# Antibody Fv designs against an (S)-ureidoglycine aminohydrolase cupin domain

The target was an (S)-ureidoglycine aminohydrolase cupin domain-containing protein from Mesangiospermae.

Target sequence, possibly one domain of the protein: MAPKGPSRHGAPFAVNRWGCPPSKFPWTYSAKETCYLLKGKVKVYPEGSADEYVEIKAGDFVVFPKGMSCTWDVSETVDKHYNFE

Starting Fv, numbered sequentially along each chain: VH: DVQLQESGPSLVKPSQTLSLTCSVTGDSVLEGFKSWIRKFPGNRLEYMGYVHGERNAYYNPSLKSRISITRDTSKNQYYLDLNSVTTEDTATYYCANGFGDYWGQGTLVTVSA VL: DIVLTQSPATLSVTPGNSVSLSCRASQSVEKYLHWYQQKSHESPRLLIKYATELASGIPSRFSGSGSGTDFTLSINSVETEDFGMYFCQQANDQPSTFGGGTKLEIK

Computed backbone of the complex, before any changes:
């Protein structure tokens, strides 16, 4: 089913959006989140890691598992679409 | 064009819950970060906590489990609840966008018997 | 918690002169250091973000410098509307913390 993902190929009628300017802050995922980054650049550091990260940039599709705690280190203003599961 | 405005009681008795409302215009209450900051007598500022996304809240450990920050998307408002207040919670309370790029006007809350 | 130490606590200046205000962090906050002005009976106003970036609508006589642990807010040719409190804030580590402030007052 082509368009049920985040806004990549024609978003569904209800689209969850979130964004922020460059900043560093914690994020805990109490539910599984599927995220499509429309704009920006962020390094995501899993809890307990100072040097291990995943870099997410515009065009990336990312799944955050339920229960994950991390730190977001945003270097370019982000704009994302997301869904919970 | 983002505007934030605090509302709620100016006087609260010790041991009660302090409840404040922030009305947001020009931005969605779900966008970015929506935070509470307070200024004590003597010019000390404390970052109390914030909500972001649909399900994240961060609370300053100094407030432990006394603090709750919640939202109502249909009213585009977010809220502060601070339980079990004492006179040490007397302060001017601000709602703020992000980590402080837009501030409300502030509301003085006095905790007094 | 990261402690931000602002100095001096009070700075008296004649309008037209230039001043520098110091903020020192107990550990590195990288560039995540912001400066605010608060005049009597007003809300804080963002002046400088990310240590050096002038916020929208802020006069160019304000500038910021530094990174890591030592930061400076400079005001060239202080004007009468500049008197008030100045606070630094770090947003590198949770909880975000503020300095104790510098009061800028007329000499």
């Amino acid at each position: 089913m082509a368009p049920k993902g985040p806004s990549r190929h024609g978003a569904p009628f209800a689209v969850n959006r979130w964004g922020c300017p460059p900043s560093k802050f914690p994020w805990t995922y109490s539910a599984k989140e599927t995220c499509y980054l429309l704009k920006g650049k962020v390094k995501v550091y899993p809890e307990g890691s100072a040097d291990e990260y995943v870099e997410i940039k515009a065009g990336d599709f990312v799944v955050f598992p339920k229960g994950m705690s991390c730190t977001w280190d945003v270097s370019e203003t982000v704009d994302k679409h997301y869904n919970f599961e | 064009d983002v505007q934030l405005q605090e509302s709620g009681p100016s006087l609260v008795k010790p041991s009660q819950t302090l409840s404040l409302t922030c009305s947001v215009t020009g931005d969605s209450v779900l966008e970015g970060f929506k935070s509470w900051i307070r200024k004590f007598p003597g010019n000390r500022l404390e970052y109390m906590g914030y909500v972001h996304g649909e399900r994240n809240a961060y609370y300053n450990p100094s407030l432990k489990s006394r603090i709750s920050i919640t939202r109502d998307t249909s009213k585009n408002q977010y809220y502060l609840d601070l339980n079990s207040v004492t006179t040490e919670d007397t302060a001017t309370y601000y709602c703020a966008n992000g980590f402080g790029d837009y501030w409300g006007q502030g509301t003085l809350v006095t905790v007094s018997a | 918690d990261i402690v931000l130490t602002q100095s001096p606590a009070t700075l008296s200046v004649t309008p037209g002169n230039s001043v520098s205000l110091s903020c020192r962090a107990s550990q590195s906050v990288e560039k995540y250091l912001h400066w605010y002005q608060q005049k009597s009976h007003e809300s804080p106003r963002l002046l400088i973000k990310y240590a050096t970036e002038l916020a929208s609508g802020i006069p160019s006589r304000f500038s910021g410098s530094g990174s890591g642990t030592d930061f400076t807010l400079s005001i060239n040719s202080v004007e009468t509307e500049d008197f008030g409190m100045y606070f630094c804030q770090q947003a590198n580590d949770q909880p975000s913390t503020f300095g104790g402030g510098t009061k800028l007052e007329i000499k």

All structures and binding outcomes here were predicted by computer, and none was measured.

## Heavy-chain G53Y/E54H

With heavy-chain G53Y/E54H, the Fv was predicted to bind more tightly than the starting design. Both positions lie in CDR-H2. G53 had only grazed target W18 and W27, whereas Y53 packed against target W18, W27, E33, K80, Y82 and F84 and hydrogen-bonded to E33 and K80. A tyrosine plausibly suits this patch because its ring can lie among aromatics while its hydroxyl can both donate and accept hydrogen bonds.

E54 had packed on target Y82 and F84, with a hydrogen bond to Y82. H54 kept F84, added packing on target W27, Y29 and S30, and hydrogen-bonded to S30 and E33. The separate contributions of the mutations were not resolved, and the design became the reference.

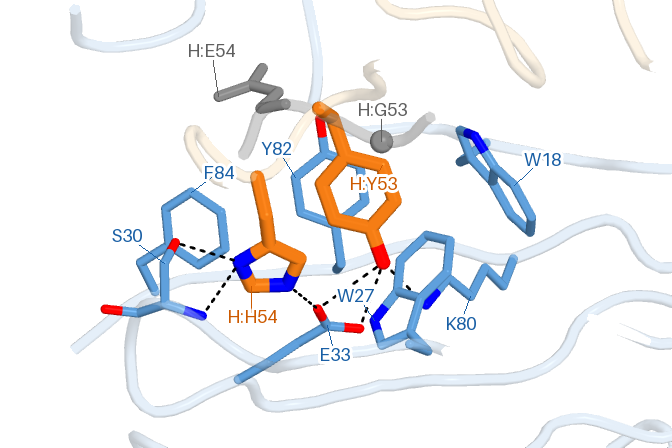
Heavy-chain G53Y/E54H beside target W18, W27, S30, E33, K80, Y82 and F84, with old side chains in gray, new ones in orange and target residues in blue. In every panel, a dashed line is a polar contact in that particular model; only those that persist from model to model count as bonds in the text.

## Heavy-chain E31R/G32Y and light-chain A91M

As for heavy-chain E31R/G32Y with light-chain A91M, predicted binding ended up far better. In CDR-H1, E31 had packed on target W18. R31 instead formed a salt bridge with target D79 and a backbone hydrogen bond with G19, and it packed on R17 despite their like charges. Heavy-chain Y32 packed on target G19 but lost the backbone hydrogen bond that glycine had made to W18.

In CDR-L3, A91 had scarcely reached target K24. M91 packed on target S23 and made a backbone hydrogen bond with K24. The new charge pairing and the bonds to the target's exposed strand backbone may all have helped. All three mutations were carried forward.

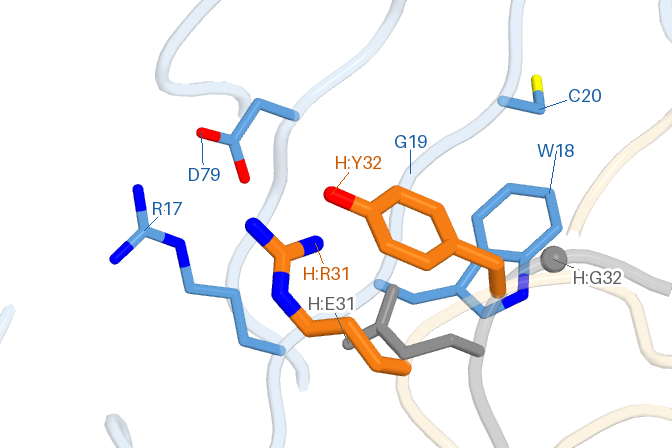
Heavy-chain E31R/G32Y with target R17, W18, G19, C20 and D79.

## Heavy-chain G98D

Heavy-chain G98D was a predicted gain for binding. Glycine at this CDR-H3 position had made no lasting contact with the target. D98 packed on target P21, and heavy-chain D101 came to rest on the same proline. D98 formed no salt bridge with the target, so the benefit may have come from added contact or a less flexible loop. The mutation joined the reference.

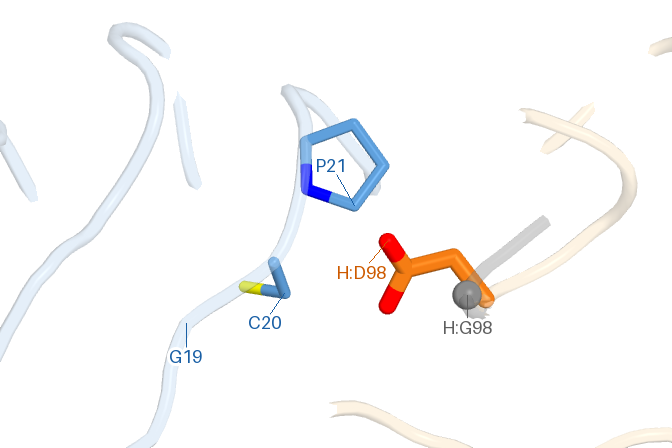
Heavy-chain G98D next to target G19, C20 and P21.

## Heavy-chain Y50R/D101G and light-chain Y50S

With heavy-chain Y50R/D101G and light-chain Y50S, the Fv was expected to bind about as tightly as the reference. Heavy-chain position 50 only brushed target F25 and P26 with either side chain. D101G removed packing on target P21, while light-chain S50 still packed on target P22, as the tyrosine had. Elsewhere, light-chain Q94 gained target P26 and heavy-chain F33 lost target C20. Either these contacts mattered little or the effects cancelled, and the reference stayed unchanged.

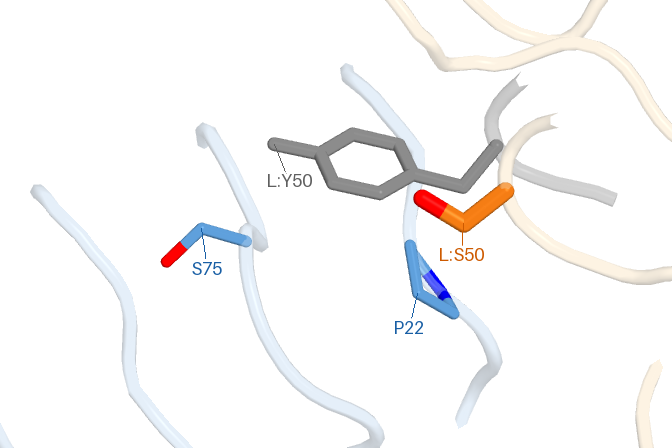
Light-chain Y50S near target P22 and S75.

## Light-chain Y32R/Y50I/Q94M

For light-chain Y32R/Y50I/Q94M, modelled binding came out better. In CDR-L1, Y32 had packed on target P22, S23, K24 and V74 and hydrogen-bonded to D73 and the V74 backbone. R32 kept the P22 and S23 packing and the backbone bond, and it met D73 with a salt bridge. Nearby, light-chain E30 lost its salt bridge to target K24 but also its unfavorable closeness to D73.

I50 preserved the packing on target P22. M94 packed on target F25 and P26, a nonpolar surface that glutamine had hardly touched, and heavy-chain Y50 and Y58 also settled against this stretch. Better matching of charge and hydrophobicity probably contributed, although no mutation was tested alone. This design became the reference.

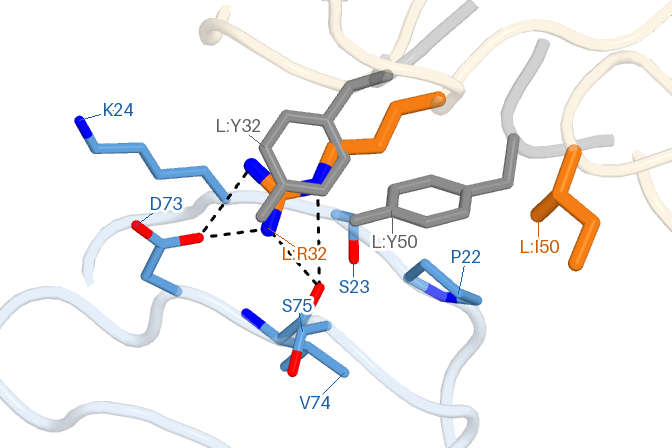
Light-chain Y32R/Y50I with target P22, S23, K24, D73, V74 and S75.

## Heavy-chain Y53G/H54L

Heavy-chain Y53G/H54L amounted to a large loss in predicted binding. G53 gave up the tyrosine's aromatic packing and its hydrogen bonds to target E33 and K80, leaving a faint contact with W18. L54 packed only on target F84, and its side chain could not replace the histidine's hydrogen bonds to S30 and E33. Heavy-chain H52 picked up target W18, but heavy-chain F33 lost W27. The reference was kept.

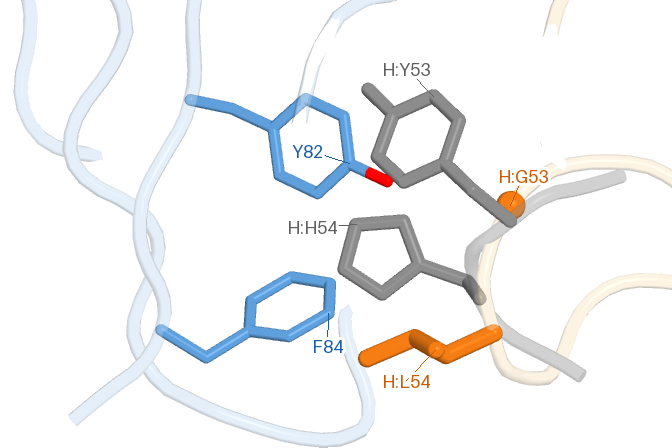
Heavy-chain Y53G/H54L near target Y82 and F84, with the old binder laid onto the new pose.

## Heavy-chain H54K

With heavy-chain H54K, the Fv was predicted to bind more loosely. K54 still packed on target W27 and Y29 and formed a salt bridge with E33, but it lost the F84 packing and the hydrogen bonds to S30. Heavy-chain Y50 and Y58 also lost contacts on target F25 and P26. This suggested that a compact ring able to both pack and hydrogen-bond served the site better than a flexible positive charge. The mutation was dropped.

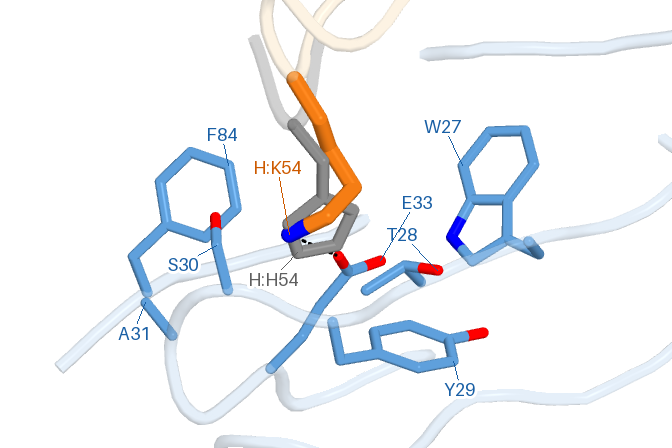
Heavy-chain H54K among target W27, Y29, S30, E33 and F84.

## Heavy-chain Y53G and light-chain R32Y/N92E

In the case of heavy-chain Y53G with light-chain R32Y/N92E, predicted binding ended up far worse. The complex could not be modelled with confidence, so the new contacts were unknown. The mutations removed the tyrosine from the target's aromatic patch and the arginine that had paired with target D73, while N92 had only skimmed target K24. Losing anchors on both chains was a plausible cause, but the effect of N92E could not be judged. None was retained.

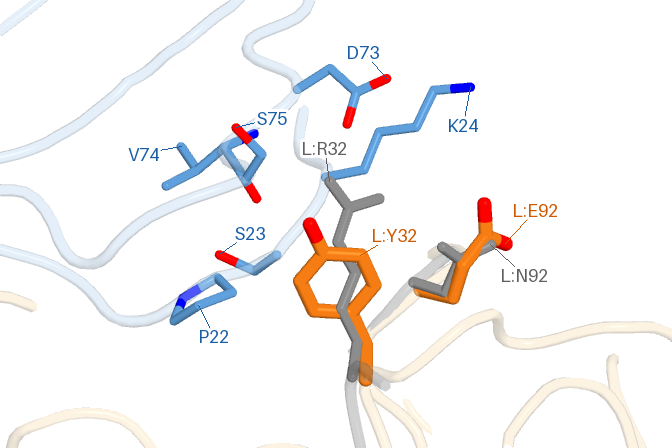
Light-chain R32Y/N92E near target P22, S23, K24, D73 and V74, with the variant laid onto the earlier design's pose.

## Heavy-chain Y53G/H54P

Heavy-chain Y53G/H54P counted as a loss for predicted binding. G53 again made only marginal contact with target W18. P54 packed on target F84 but lost the histidine's other packing and its hydrogen bonds to S30 and E33. Heavy-chain Y32 and H52 gained contacts with target W18, while heavy-chain R31 lost its backbone bond to G19. The drop was smaller than with Y53G/H54L, a difference the contacts did not clearly explain. The reference stood.

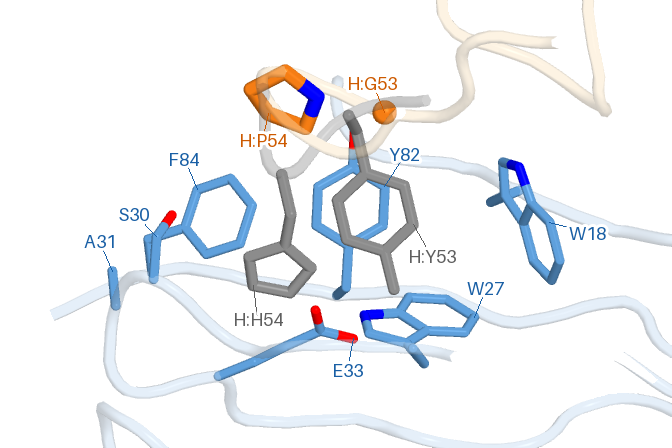
Heavy-chain Y53G/H54P with target W18, W27, S30, E33, Y82 and F84.

## Heavy-chain D98P and light-chain R32N

With heavy-chain D98P and light-chain R32N, the Fv was expected to bind far more loosely. P98 lost the packing on target P21 and made no stable contact in its place. The short, neutral N32 only grazed target P22, S23 and K24, with no salt bridge to D73 or bond to the V74 backbone. Light-chain E30 again sat near the like charge of target D73. Either mutation could have driven the drop, and neither was kept.

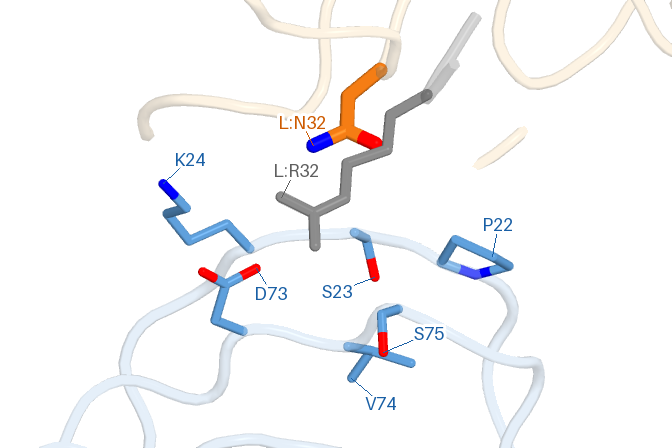
Light-chain R32N beside target P22, S23, K24, D73 and V74.

## Heavy-chain Y53R

As for heavy-chain Y53R, modelled binding turned out far worse. R53 still packed on target W18, W27, Y82 and F84 and formed a salt bridge with E33. However, it placed a positive charge beside target K80, to which the tyrosine had hydrogen-bonded, and heavy-chain R31 lost its salt bridge to target D79. A patch bearing both charges apparently favored a neutral, polar aromatic, and bulk alone was not enough. Y53 stayed in the reference.

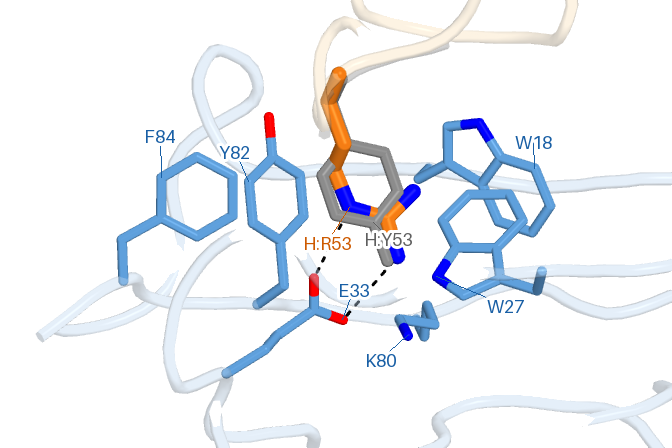
Heavy-chain Y53R among target W18, W27, E33, K80, Y82 and F84.

## Heavy-chain L30D/H54N and light-chain R32W

Heavy-chain L30D/H54N with light-chain R32W was a large predicted loss. Heavy-chain position 30 lay at the edge of the interface, barely reaching target R17 and W18 before or after. N54 retained hydrogen bonding to target S30 and packing on F84, but lost W27, Y29 and E33. Light-chain W32 packed on target P22, S23 and K24 without the arginine's bonds to D73 and V74, and light-chain E30 was once more close to D73. The losses at positions 54 and 32 seemed the likelier causes, and the design was set aside.

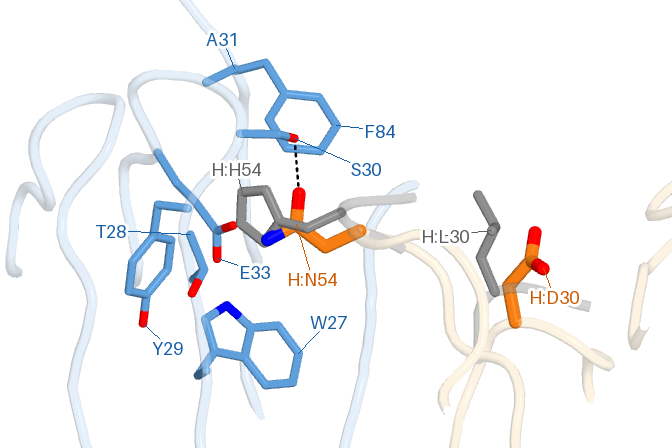
Heavy-chain L30D/H54N, shown with target W27, Y29, S30, E33 and F84.

## Heavy-chain Y53G/H54P/D98N

With heavy-chain Y53G/H54P/D98N, the Fv was predicted to bind less tightly. G53 and P54 again traded extensive packing and hydrogen bonding for a faint touch on target W18 and packing on F84. N98 packed on target P21, as aspartate had. The outcome resembled that of Y53G/H54P alone, hinting that the charge at position 98 was not critical, at least in this weakened background. The reference was unchanged.

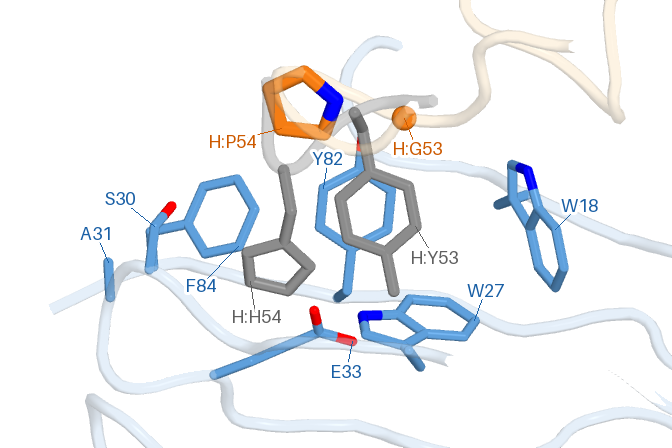
Heavy-chain Y53G/H54P near target W18, W27, S30, E33, Y82 and F84.

## Heavy-chain L30I/F33L/F99Y

For heavy-chain L30I/F33L/F99Y, computed binding ended up far worse. I30 was as peripheral as the leucine had been. In CDR-H1, F33 had packed on target W18, C20, F25 and W27, whereas the smaller L33 reached only W18. In CDR-H3, Y99 kept target P21 and exchanged S23 for P22. Underfilling the hydrophobic site at position 33 was the most evident explanation, though F99Y may have contributed. The mutations were not adopted.

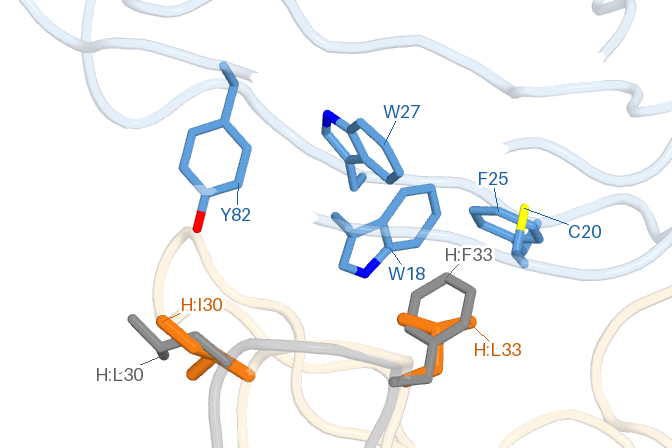
Heavy-chain L30I/F33L with target W18, C20, F25, W27 and Y82.

## Heavy-chain F33W

Heavy-chain F33W was a large setback for predicted binding. W33 packed on target W18, C20 and F25 but lost W27. Heavy-chain Y50 also lost target F25, and heavy-chain F99 lost target S23, so the larger ring may have disturbed its neighbors. Together with the leucine design, this suggested a site closely fitted to phenylalanine, which was retained.

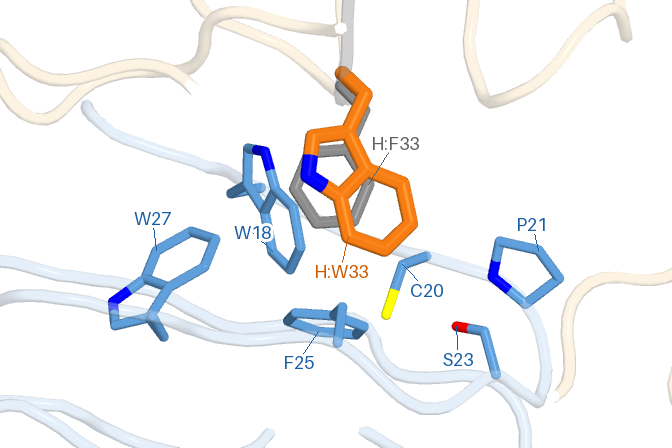
Heavy-chain F33W among target W18, C20, P21, S23, F25 and W27.

## The resulting design

The best design overall carried heavy-chain E31R/G32Y/G53Y/E54H/G98D and light-chain Y32R/Y50I/A91M/Q94M. It was predicted to bind far better than the starting Fv, and its interface was modelled with confidence.

Final sequence: VH: DVQLQESGPSLVKPSQTLSLTCSVTGDSVLRYFKSWIRKFPGNRLEYMGYVHYHRNAYYNPSLKSRISITRDTSKNQYYLDLNSVTTEDTATYYCANDFGDYWGQGTLVTVSA VL: DIVLTQSPATLSVTPGNSVSLSCRASQSVEKRLHWYQQKSHESPRLLIKIATELASGIPSRFSGSGSGTDFTLSINSVETEDFGMYFCQQMNDMPSTFGGGTKLEIK

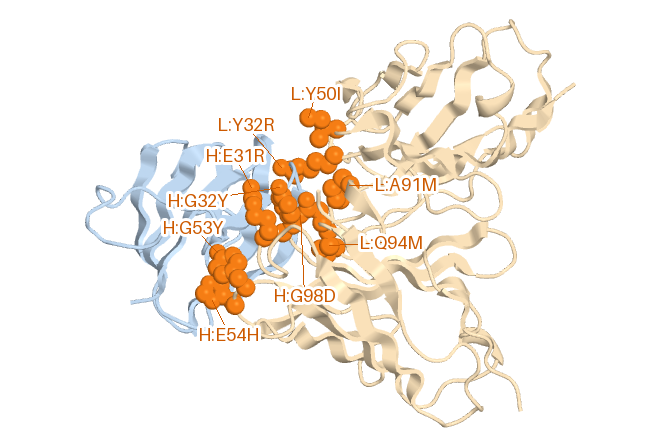
The whole final complex, with the target in pale blue, the binder in pale orange and the side chains that differ from the start as orange spheres.

## What the predictions favored for this target

The predictions favored three heavy-chain rings against the target's aromatic surface, and each lost ground when replaced alone. Position 33 called for phenylalanine, spanning target W18, C20, F25 and W27. Position 53 called for tyrosine, packing among the aromatics while bonding to target E33 and K80. Position 54 did best with histidine, which combined packing with hydrogen bonds to target S30 and E33.

Around this core, the favored designs placed heavy-chain R31 against target D79 and light-chain R32 against target D73. They also had heavy-chain Y32 on target G19, light-chain M91 on S23 and K24, and light-chain M94 on F25 and P26, although all of these were tested only in combination. Heavy-chain D98 helped by itself, probably more through contact with target P21 or loop shape than through charge. Light-chain position 50 reached target P22 with tyrosine, serine or isoleucine and appeared tolerant.

The predictions argued against glycine at heavy-chain 53 or a positive charge there beside target K80, against shrinking or enlarging heavy-chain F33, and against giving up the arginine at light-chain 32. A new salt bridge to target E33 did not make up for replacing either heavy-chain Y53 or H54.